# Antibody substitutions against a tRNA ligase domain protein

The target is a His/Gly/Thr/Pro-type tRNA ligase C-terminal domain-containing protein from Actinomycetes.

Target sequence: MWPLSVAPFHVAVVPAQTTDDVTAAAEDVYANLAAAGVEVVIDDRAERAGVKFRDVELTGIPYRVTIGRRALAEGMAEVTARATGETEKVPLDAVVAHVRSLVNA

Starting antibody Fv, with VH and VL each numbered sequentially: VH: EVQLQQSGPELEKPGASVKISCMASGYTKTIPSINWVKQSNGKSLEWIGNIFPRIGIVRYNQKFKDKATLTVDKSSSTAYMQLKSLTSEDSAVYYCARSDIFSILEFGEYYWGQGTSVTVSS VL: DIVMTQSPATLSVTPGDRVSLSCRASQSIYSLLHWYQQKSHESPRLLIKYASTDGIPSRFSGSGSGSDFTLSINSVEPEDVGVYYCQNLFGSPKTFGSGTKLEIK

This is the structural model for those sequences.
Amino acid sequence: MWPLSVAPFHVAVVPAQTTDDVTAAAEDVYANLAAAGVEVVIDDRAERAGVKFRDVELTGIPYRVTIGRRALAEGMAEVTARATGETEKVPLDAVVAHVRSLVNA
Amino acid sequence: EVQLQQSGPELEKPGASVKISCMASGYTKTIPSINWVKQSNGKSLEWIGNIFPRIGIVRYNQKFKDKATLTVDKSSSTAYMQLKSLTSEDSAVYYCARSDIFSILEFGEYYWGQGTSVTVSS
Amino acid sequence: DIVMTQSPATLSVTPGDRVSLSCRASQSIYSLLHWYQQKSHESPRLLIKYASTDGIPSRFSGSGSGSDFTLSINSVEPEDVGVYYCQNLFGSPKTFGSGTKLEIK
């Protein structure tokens, strides 16, 4: 499902559910990352989260930002580094700056 | 230019409640995040919590979760903090402050409100 | 909670001095740190966002990442008198340091 014209993406934003709160937060993070000059894609398909996660992994995108209902209820997003497989919870209002710094490192 | 205007000083009795307002002027679009900070004795800064108006999520410092309630009125671009069951320990200056995750393109100013003094007499 | 430790507590300087203020986090906060200046009877003002090297005005600069951060003032001016705070933006709560008071001898 990834457009070939955007193959060098550094970050994928993945809404894990299709609910309005998750979708709105994911779109906001995506827009802020794009405005910050990050090569970012959003996977807003009406698909199961596991399918989206696998697709991101297969494309080789270095970082995934997951917006899930549980973490969002705490005002948090999850950032997964492909290289280590590790996931961190990051405050929603800090996630753009955090991910930008990871990409530029 | 975005400015944050807070409501005026409050003098209250122990046990009362107070509601402090923080209105954004000069910017009428969605406010991304409003933080609230307590400053005691003109020195100690403590983060109380923040609110994400677009999605209605509120985060609290655990220390303040039973003391403060954060809300927003999107139609007026006004954030509110209510402090309940006031004691002398709540006497402080309270600030609202804007969190702006867009500003990596411009190193412009982030704004704090002018502060609201709350004095609890006892 | 992530503890932010600032040193020194007070710094007495002569105009024109080059000075450095220290802020240490109890764990890595990446680059998610702000520096604020608070002059007497004023609200805090953001000086350095996200531990960046560029401050406003330009005599202020930030450095460091991870857990050790520095605010540098290249040539202190009399109007720089005030208290300087660092704030953690990673995790919750978004804790502040106790401040460094800058004063003129």

All structures and binding outcomes here are computed predictions, not measurements.

## VH p.Ile57Leu, VL p.Leu32Val and VL p.Gly91Asp

Is the starting binder improved by these substitutions?

Prediction: It appears not; modelled binding worsens greatly. Originally, VH Ile57 rests against target Ala73, VL Leu32 against target Ala94, Ala97 and His98, and VL Gly91 grazes target Pro91. The variant cannot be placed reliably, so contacts cannot explain the loss. The starting design stays.

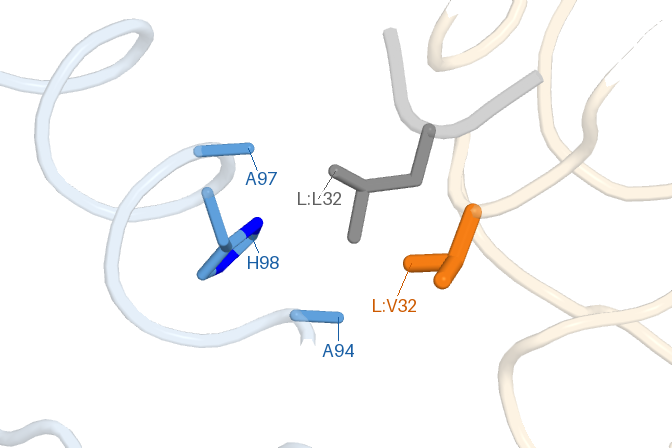
VL p.Leu32Val beside target Ala94, Ala97 and His98, with the old side chain gray, the new one orange and target residues blue. Dashes in these pictures mark polar contacts in a single prediction; the discussion ignores those that don't recur across predictions.

## VL p.Gly91Arg and VL p.Lys94Ile

In the computational model, does this pair tighten or loosen the complex?

Prediction: It loosens the complex and is set aside. VL Arg91 gains a salt bridge to target Glu88, but VL Ile94 loses the one lysine makes to target Asp93. A polar partner for that aspartate may matter more than the new bridge.

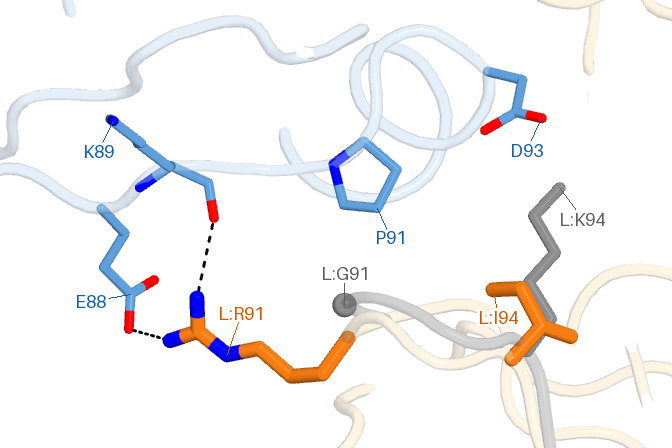
VL p.Gly91Arg and p.Lys94Ile with target Glu88, Pro91 and Asp93.

## VH p.Ser33Asp, VL p.Phe90Arg and VL p.Gly91Gln

Does this combination favour binding or disfavour it?

Prediction: It strongly disfavours modelled binding and is dropped. No dependable pose emerges. VH Ser33 originally hydrogen-bonds to target Asp93, so an aspartate here could repel it, though the VL substitutions, at positions that only brush the target, may contribute.

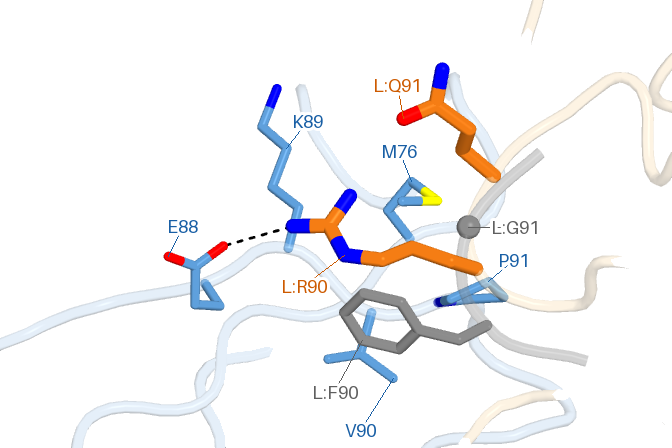
VL p.Phe90Arg and p.Gly91Gln with target Glu88, Lys89, Val90 and Pro91.

## VH p.Phe102Leu and VL p.Leu32Tyr

Do these substitutions disrupt association with the target?

Prediction: Yes, computed association is severely disrupted, and neither is kept. VH Phe102 originally lies against target Asn32, and VL Leu32 against target Ala94, Ala97 and His98. Tyrosine may be too bulky there, but the variant's placement is too uncertain to tell.

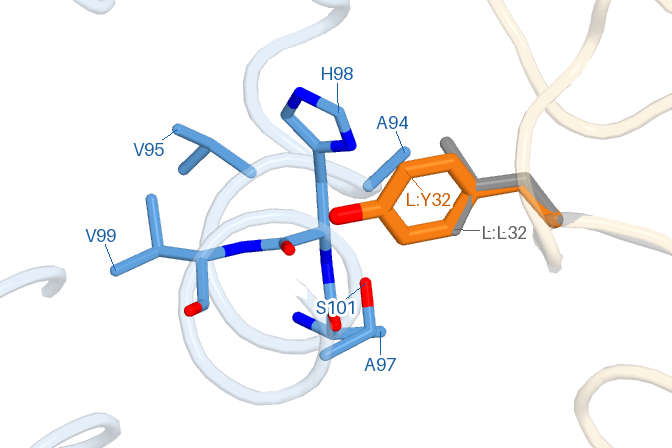
VL p.Leu32Tyr, overlaid on the earlier design's pose, with target Ala94, Ala97 and His98.

## VH p.Phe102Met and VL p.Phe90Pro

Does binding get worse or better with this design?

Prediction: Much worse, most likely, so the starting design stays. VH Met102 preserves the contact with target Asn32, and VL Pro90 settles against target Pro91, which phenylalanine only skims. These contacts do not explain the loss; proline might distort CDR-L3.

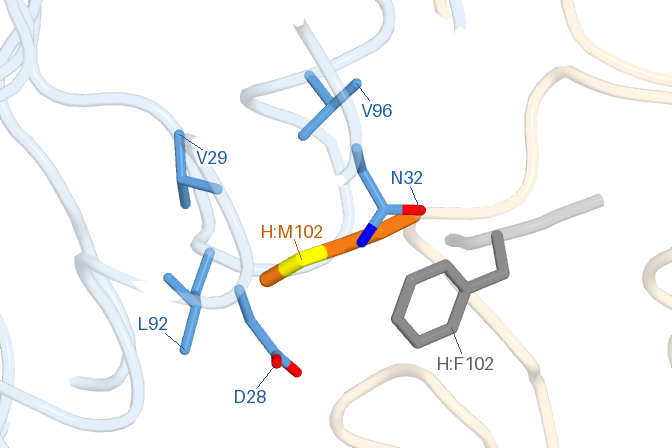
VH p.Phe102Met, with the old binder overlaid on the new pose, near target Asn32, Leu92 and Val96.

## VH p.Ile57Val and VL p.Lys94Tyr

Is the binder improved by this pair?

Prediction: It appears so, and this becomes the best design so far. The smaller VH Val57 still meets target Ala73. VL Tyr94 replaces lysine's salt bridge to target Asp93 with a hydrogen bond, and lies against both that residue and target Pro91. Adding ring packing while keeping a polar partner plausibly helps, although neither substitution is tested alone.

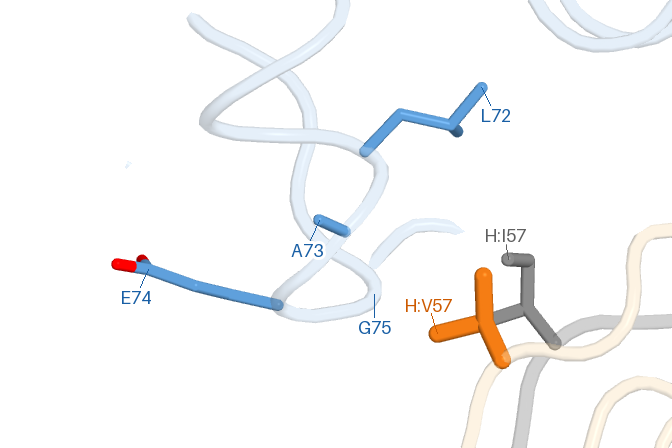
VH p.Ile57Val with target Leu72, Ala73, Glu74 and Gly75.

## VH p.Thr30Arg, VL p.Leu32Tyr and VL p.Phe90Leu

Do these substitutions tighten or loosen the modelled complex?

Prediction: They loosen it greatly and are discarded. VL Tyr32 keeps leucine's contacts, reaches target Ala94 and hydrogen-bonds to target His98. VH Arg30 and VL Leu90, like their predecessors, hardly meet the target. Elsewhere, VH Arg59 loses target Pro91 and VL Tyr30 loses target Leu102, suggesting that local gains come at the expense of the wider fit.

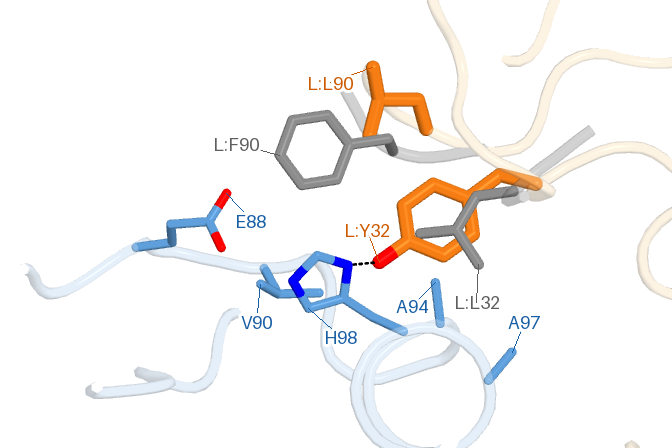
VL p.Leu32Tyr and p.Phe90Leu with target Glu88, Ala94, Ala97 and His98.

## VH p.Phe102Val and VL p.Leu32Lys

Does this pair favour binding or disfavour it?

Prediction: It heavily disfavours computed binding and is not kept. Lysine may bury a charge where VL Leu32 covers target Ala97 and His98, while valine shrinks the VH side chain facing target Asn32. Without a trustworthy pose, the cause remains uncertain.

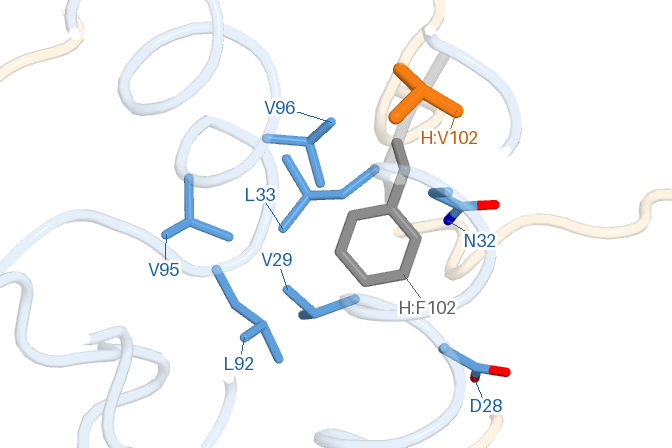
VH p.Phe102Val with target Val29, Asn32, Leu92 and Val96.

## VH p.Pro32Asp, VH p.Ile101Lys and VH p.Phe102Asn

Does this combination disrupt association with the target?

Prediction: No, modelled association is promoted, making this the best design so far. VH Ile101 and Phe102 previously touch target Leu92 and Asn32, respectively, whereas none of the new residues holds a lasting contact. VH Ile55 also loses target Asp21.

However, CDR-H1 engages further: VH Lys29 hydrogen-bonds to target Asn32, and VH Thr30 nestles against target Ala24 and Ala25. The benefit seems indirect, perhaps from loops resettling along this helix, and cannot be assigned to one substitution.

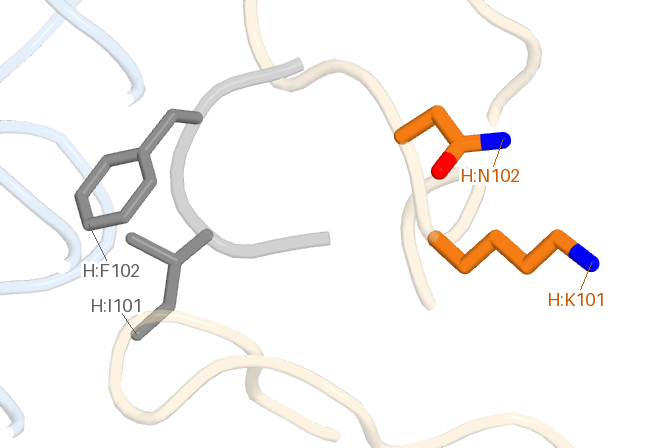
VH p.Phe102Asn and p.Ile101Lys, with the old binder overlaid on the new pose and no target residue close enough to draw.

## VH p.Asn35Asp and VH p.Asn50Asp

Can you tell whether binding gets worse or better with this design?

Prediction: Far worse, most likely, so both asparagines stay. VH Asn50 hydrogen-bonds to target Asp93, and VH Asn35 lies just within its reach. The substitutions put two negative charges beside that carboxylate, probably repelling it. Packing by VH Ile31, Ser33 and Arg59 also diminishes.

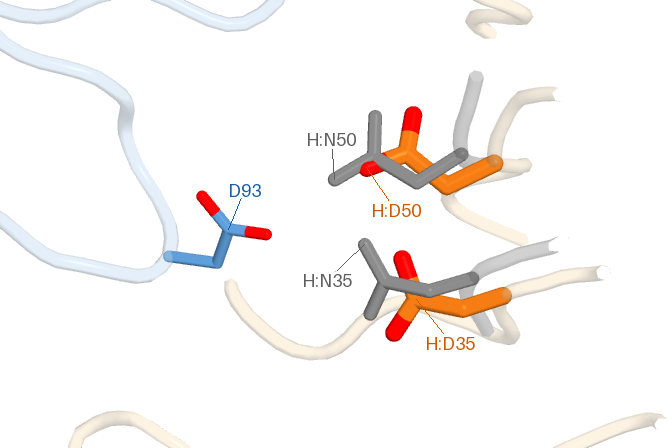
VH p.Asn50Asp and p.Asn35Asp with target Asp93.

## VH p.Lys29Leu, VH p.Asn50Arg and VL p.Leu89Val

Is the binder improved by these substitutions?

Prediction: It appears not; expected binding worsens sharply, and they are dropped. VH Lys29 and Asn50 previously hydrogen-bond to target Asn32 and Asp93, respectively, while VL Leu89 grazes target Ala94. Leucine cannot replace lysine's bond, and arginine may be too large despite its complementary charge, but no reliable pose confirms this.

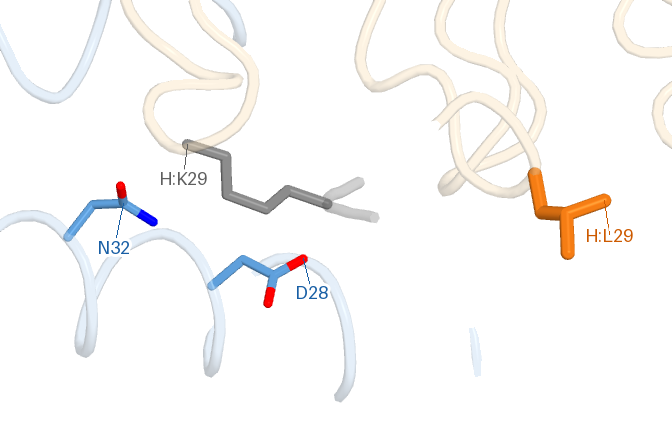
VH p.Lys29Leu, overlaid on the earlier design's pose, with target Asp28 and Asn32.

## VH p.Ile31Leu, VH p.Arg59Lys and VL p.Tyr94Trp

In the model, does this combination tighten or loosen the complex?

Prediction: It loosens the complex greatly and is set aside. VH Leu31 trades target Asn32 for Ala25, Asp28 and Val29, and VH Arg54 gains a salt bridge to target Asp28. The losses apparently outweigh this: VL Trp94 lacks tyrosine's hold on target Pro91 and Asp93, and VH Lys59 keeps target Glu74 but releases Gly75 and Pro91. The VH Lys29 hydrogen bond and VH Ser33 packing also disappear.

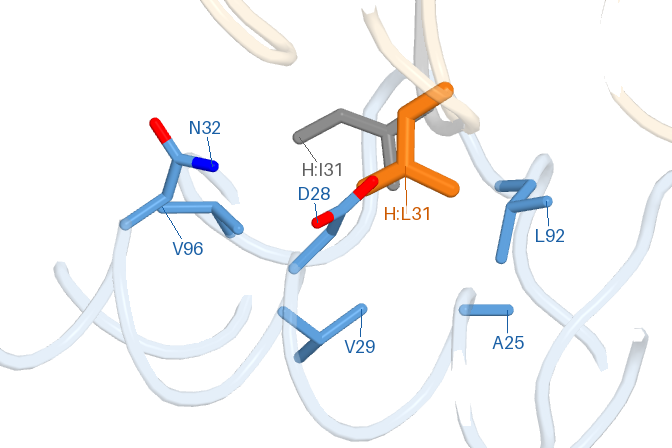
VH p.Ile31Leu with target Ala25, Asp28, Val29, Asn32 and Leu92.

## VH p.Thr30Ser, VL p.Tyr30Thr and VL p.Tyr50Gly

Do these substitutions favour binding or disfavour it?

Prediction: They disfavour modelled binding and are not kept. VH Ser30 retains the hydrogen bonds to target Asp28 but loses target Ala24. Replacing the tyrosines removes the contacts of VL Tyr30 with target Glu88, His98 and Leu102, and of VL Tyr50 with target Ala97. The smaller residues probably leave too much surface uncovered.

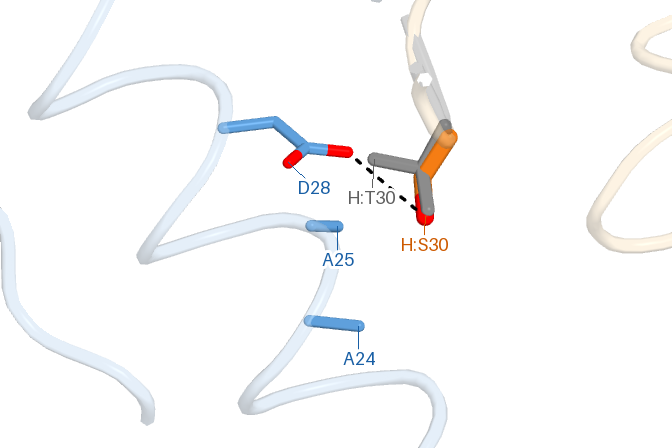
VH p.Thr30Ser with target Ala24, Ala25 and Asp28.

## VH p.Lys101Leu, VH p.Glu106Pro and VL p.Phe90Tyr

Does this combination disrupt association with the target?

Prediction: No, computed association is essentially unaffected, and the best design so far stands. VH Pro106 forfeits a salt bridge to target Arg100, while VH position 101 remains disengaged. VL Tyr90 leans on target His98 and hydrogen-bonds to target Glu88, a bond VL Tyr30 loses. Gains and losses may cancel.

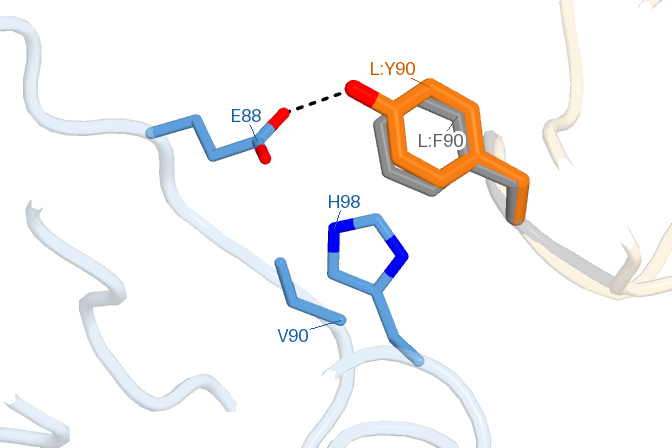
VL p.Phe90Tyr with target Glu88, Val90 and His98.

## VL p.Tyr30His and VL p.Phe90Tyr

Does binding get worse or better with this pair?

Prediction: Most likely neither, and the pair is not adopted. VL His30 keeps only target His98, while VL Tyr90 again supplies the hydrogen bond to target Glu88, apparently compensating. VL Ser31 gains a hydrogen bond to target Ser101 as VH Lys29 loses its own to target Asn32.

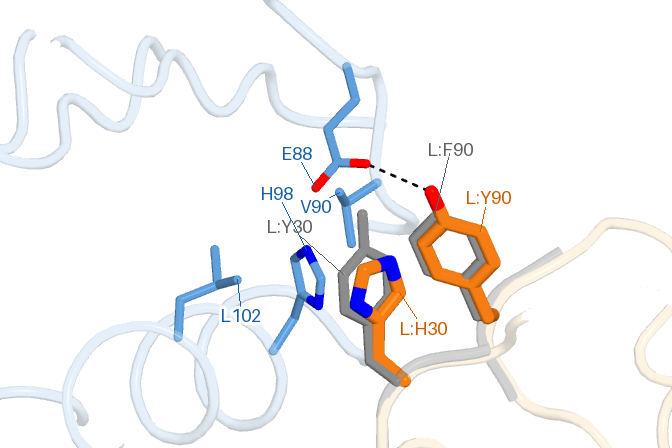
VL p.Tyr30His and p.Phe90Tyr with target Glu88, His98 and Leu102.

## VH p.Ile31Tyr and VL p.Tyr30Gln

Is the binder improved by these substitutions?

Prediction: It appears not; modelled binding worsens greatly, and both are discarded. VH Tyr31 hydrogen-bonds to the backbone of target Ala25, but its bulk may displace its neighbours: VH Lys29 loses target Asn32, and VH Thr30 loses target Ala24 and Ala25. VL Gln30 only skims target Glu88 and His98, giving up tyrosine's hydrogen bond and packing.

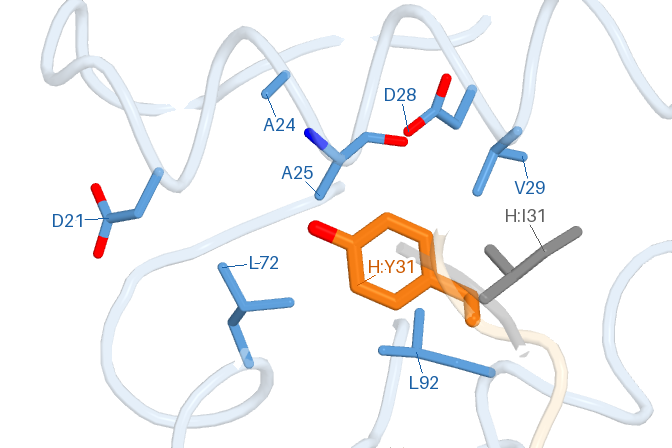
VH p.Ile31Tyr with target Ala24, Ala25, Asp28 and Leu92.

## What this target wants from a binder

The best design overall carries VH p.Pro32Asp, p.Ile57Val, p.Ile101Lys and p.Phe102Asn with VL p.Lys94Tyr. It is predicted to bind far better than the starting design, through a confidently modelled interface.

Final sequence: VH: EVQLQQSGPELEKPGASVKISCMASGYTKTIDSINWVKQSNGKSLEWIGNIFPRIGVVRYNQKFKDKATLTVDKSSSTAYMQLKSLTSEDSAVYYCARSDKNSILEFGEYYWGQGTSVTVSS VL: DIVMTQSPATLSVTPGDRVSLSCRASQSIYSLLHWYQQKSHESPRLLIKYASTDGIPSRFSGSGSGSDFTLSINSVEPEDVGVYYCQNLFGSPYTFGSGTKLEIK

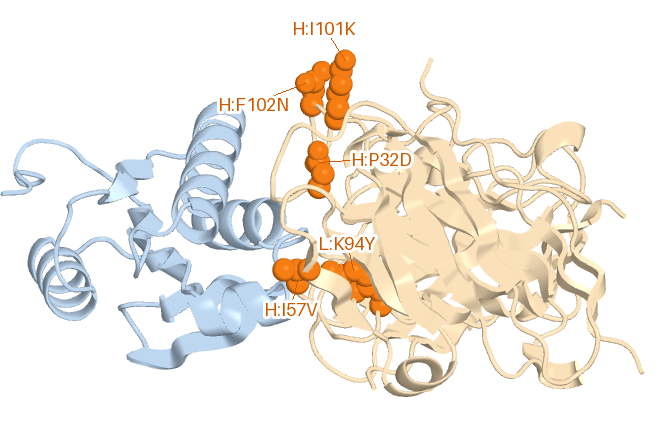
The whole final complex, with the target pale blue, the binder pale orange and side chains that differ from the start as orange spheres.

The predictions favour neutral hydrogen-bond donors around target Asp93: VH Ser33, VH Asn50 and VL Tyr94. Nearby, VH Phe52 lays its ring against target Leu92 and Asp93, while aliphatic VH Ile55 and Val57 and the long VH Arg59 cover target Leu72 through Gly75.

Along the target helix from Ala24 to Asn32, they favour hydrogen bonds from VH Lys29 and Thr30 and packing from VH Ile31; VH positions 101 and 102 can be polar. Around target Ala97 and His98, they favour the hydrophobic surfaces of VL Leu32, VL Tyr30, VL Tyr50 and VH Leu105. Target Glu88 accepts a tyrosine hydroxyl from VL position 30 or 90, and the salt bridge from VH Glu106 to target Arg100 appears replaceable.

Because substitutions come in groups, individual effects remain inferences. Still, the predictions favour avoiding acidic residues beside target Asp93, replacements for VL Leu32, wholesale trimming of the VL tyrosines, and new contacts that cost established ones.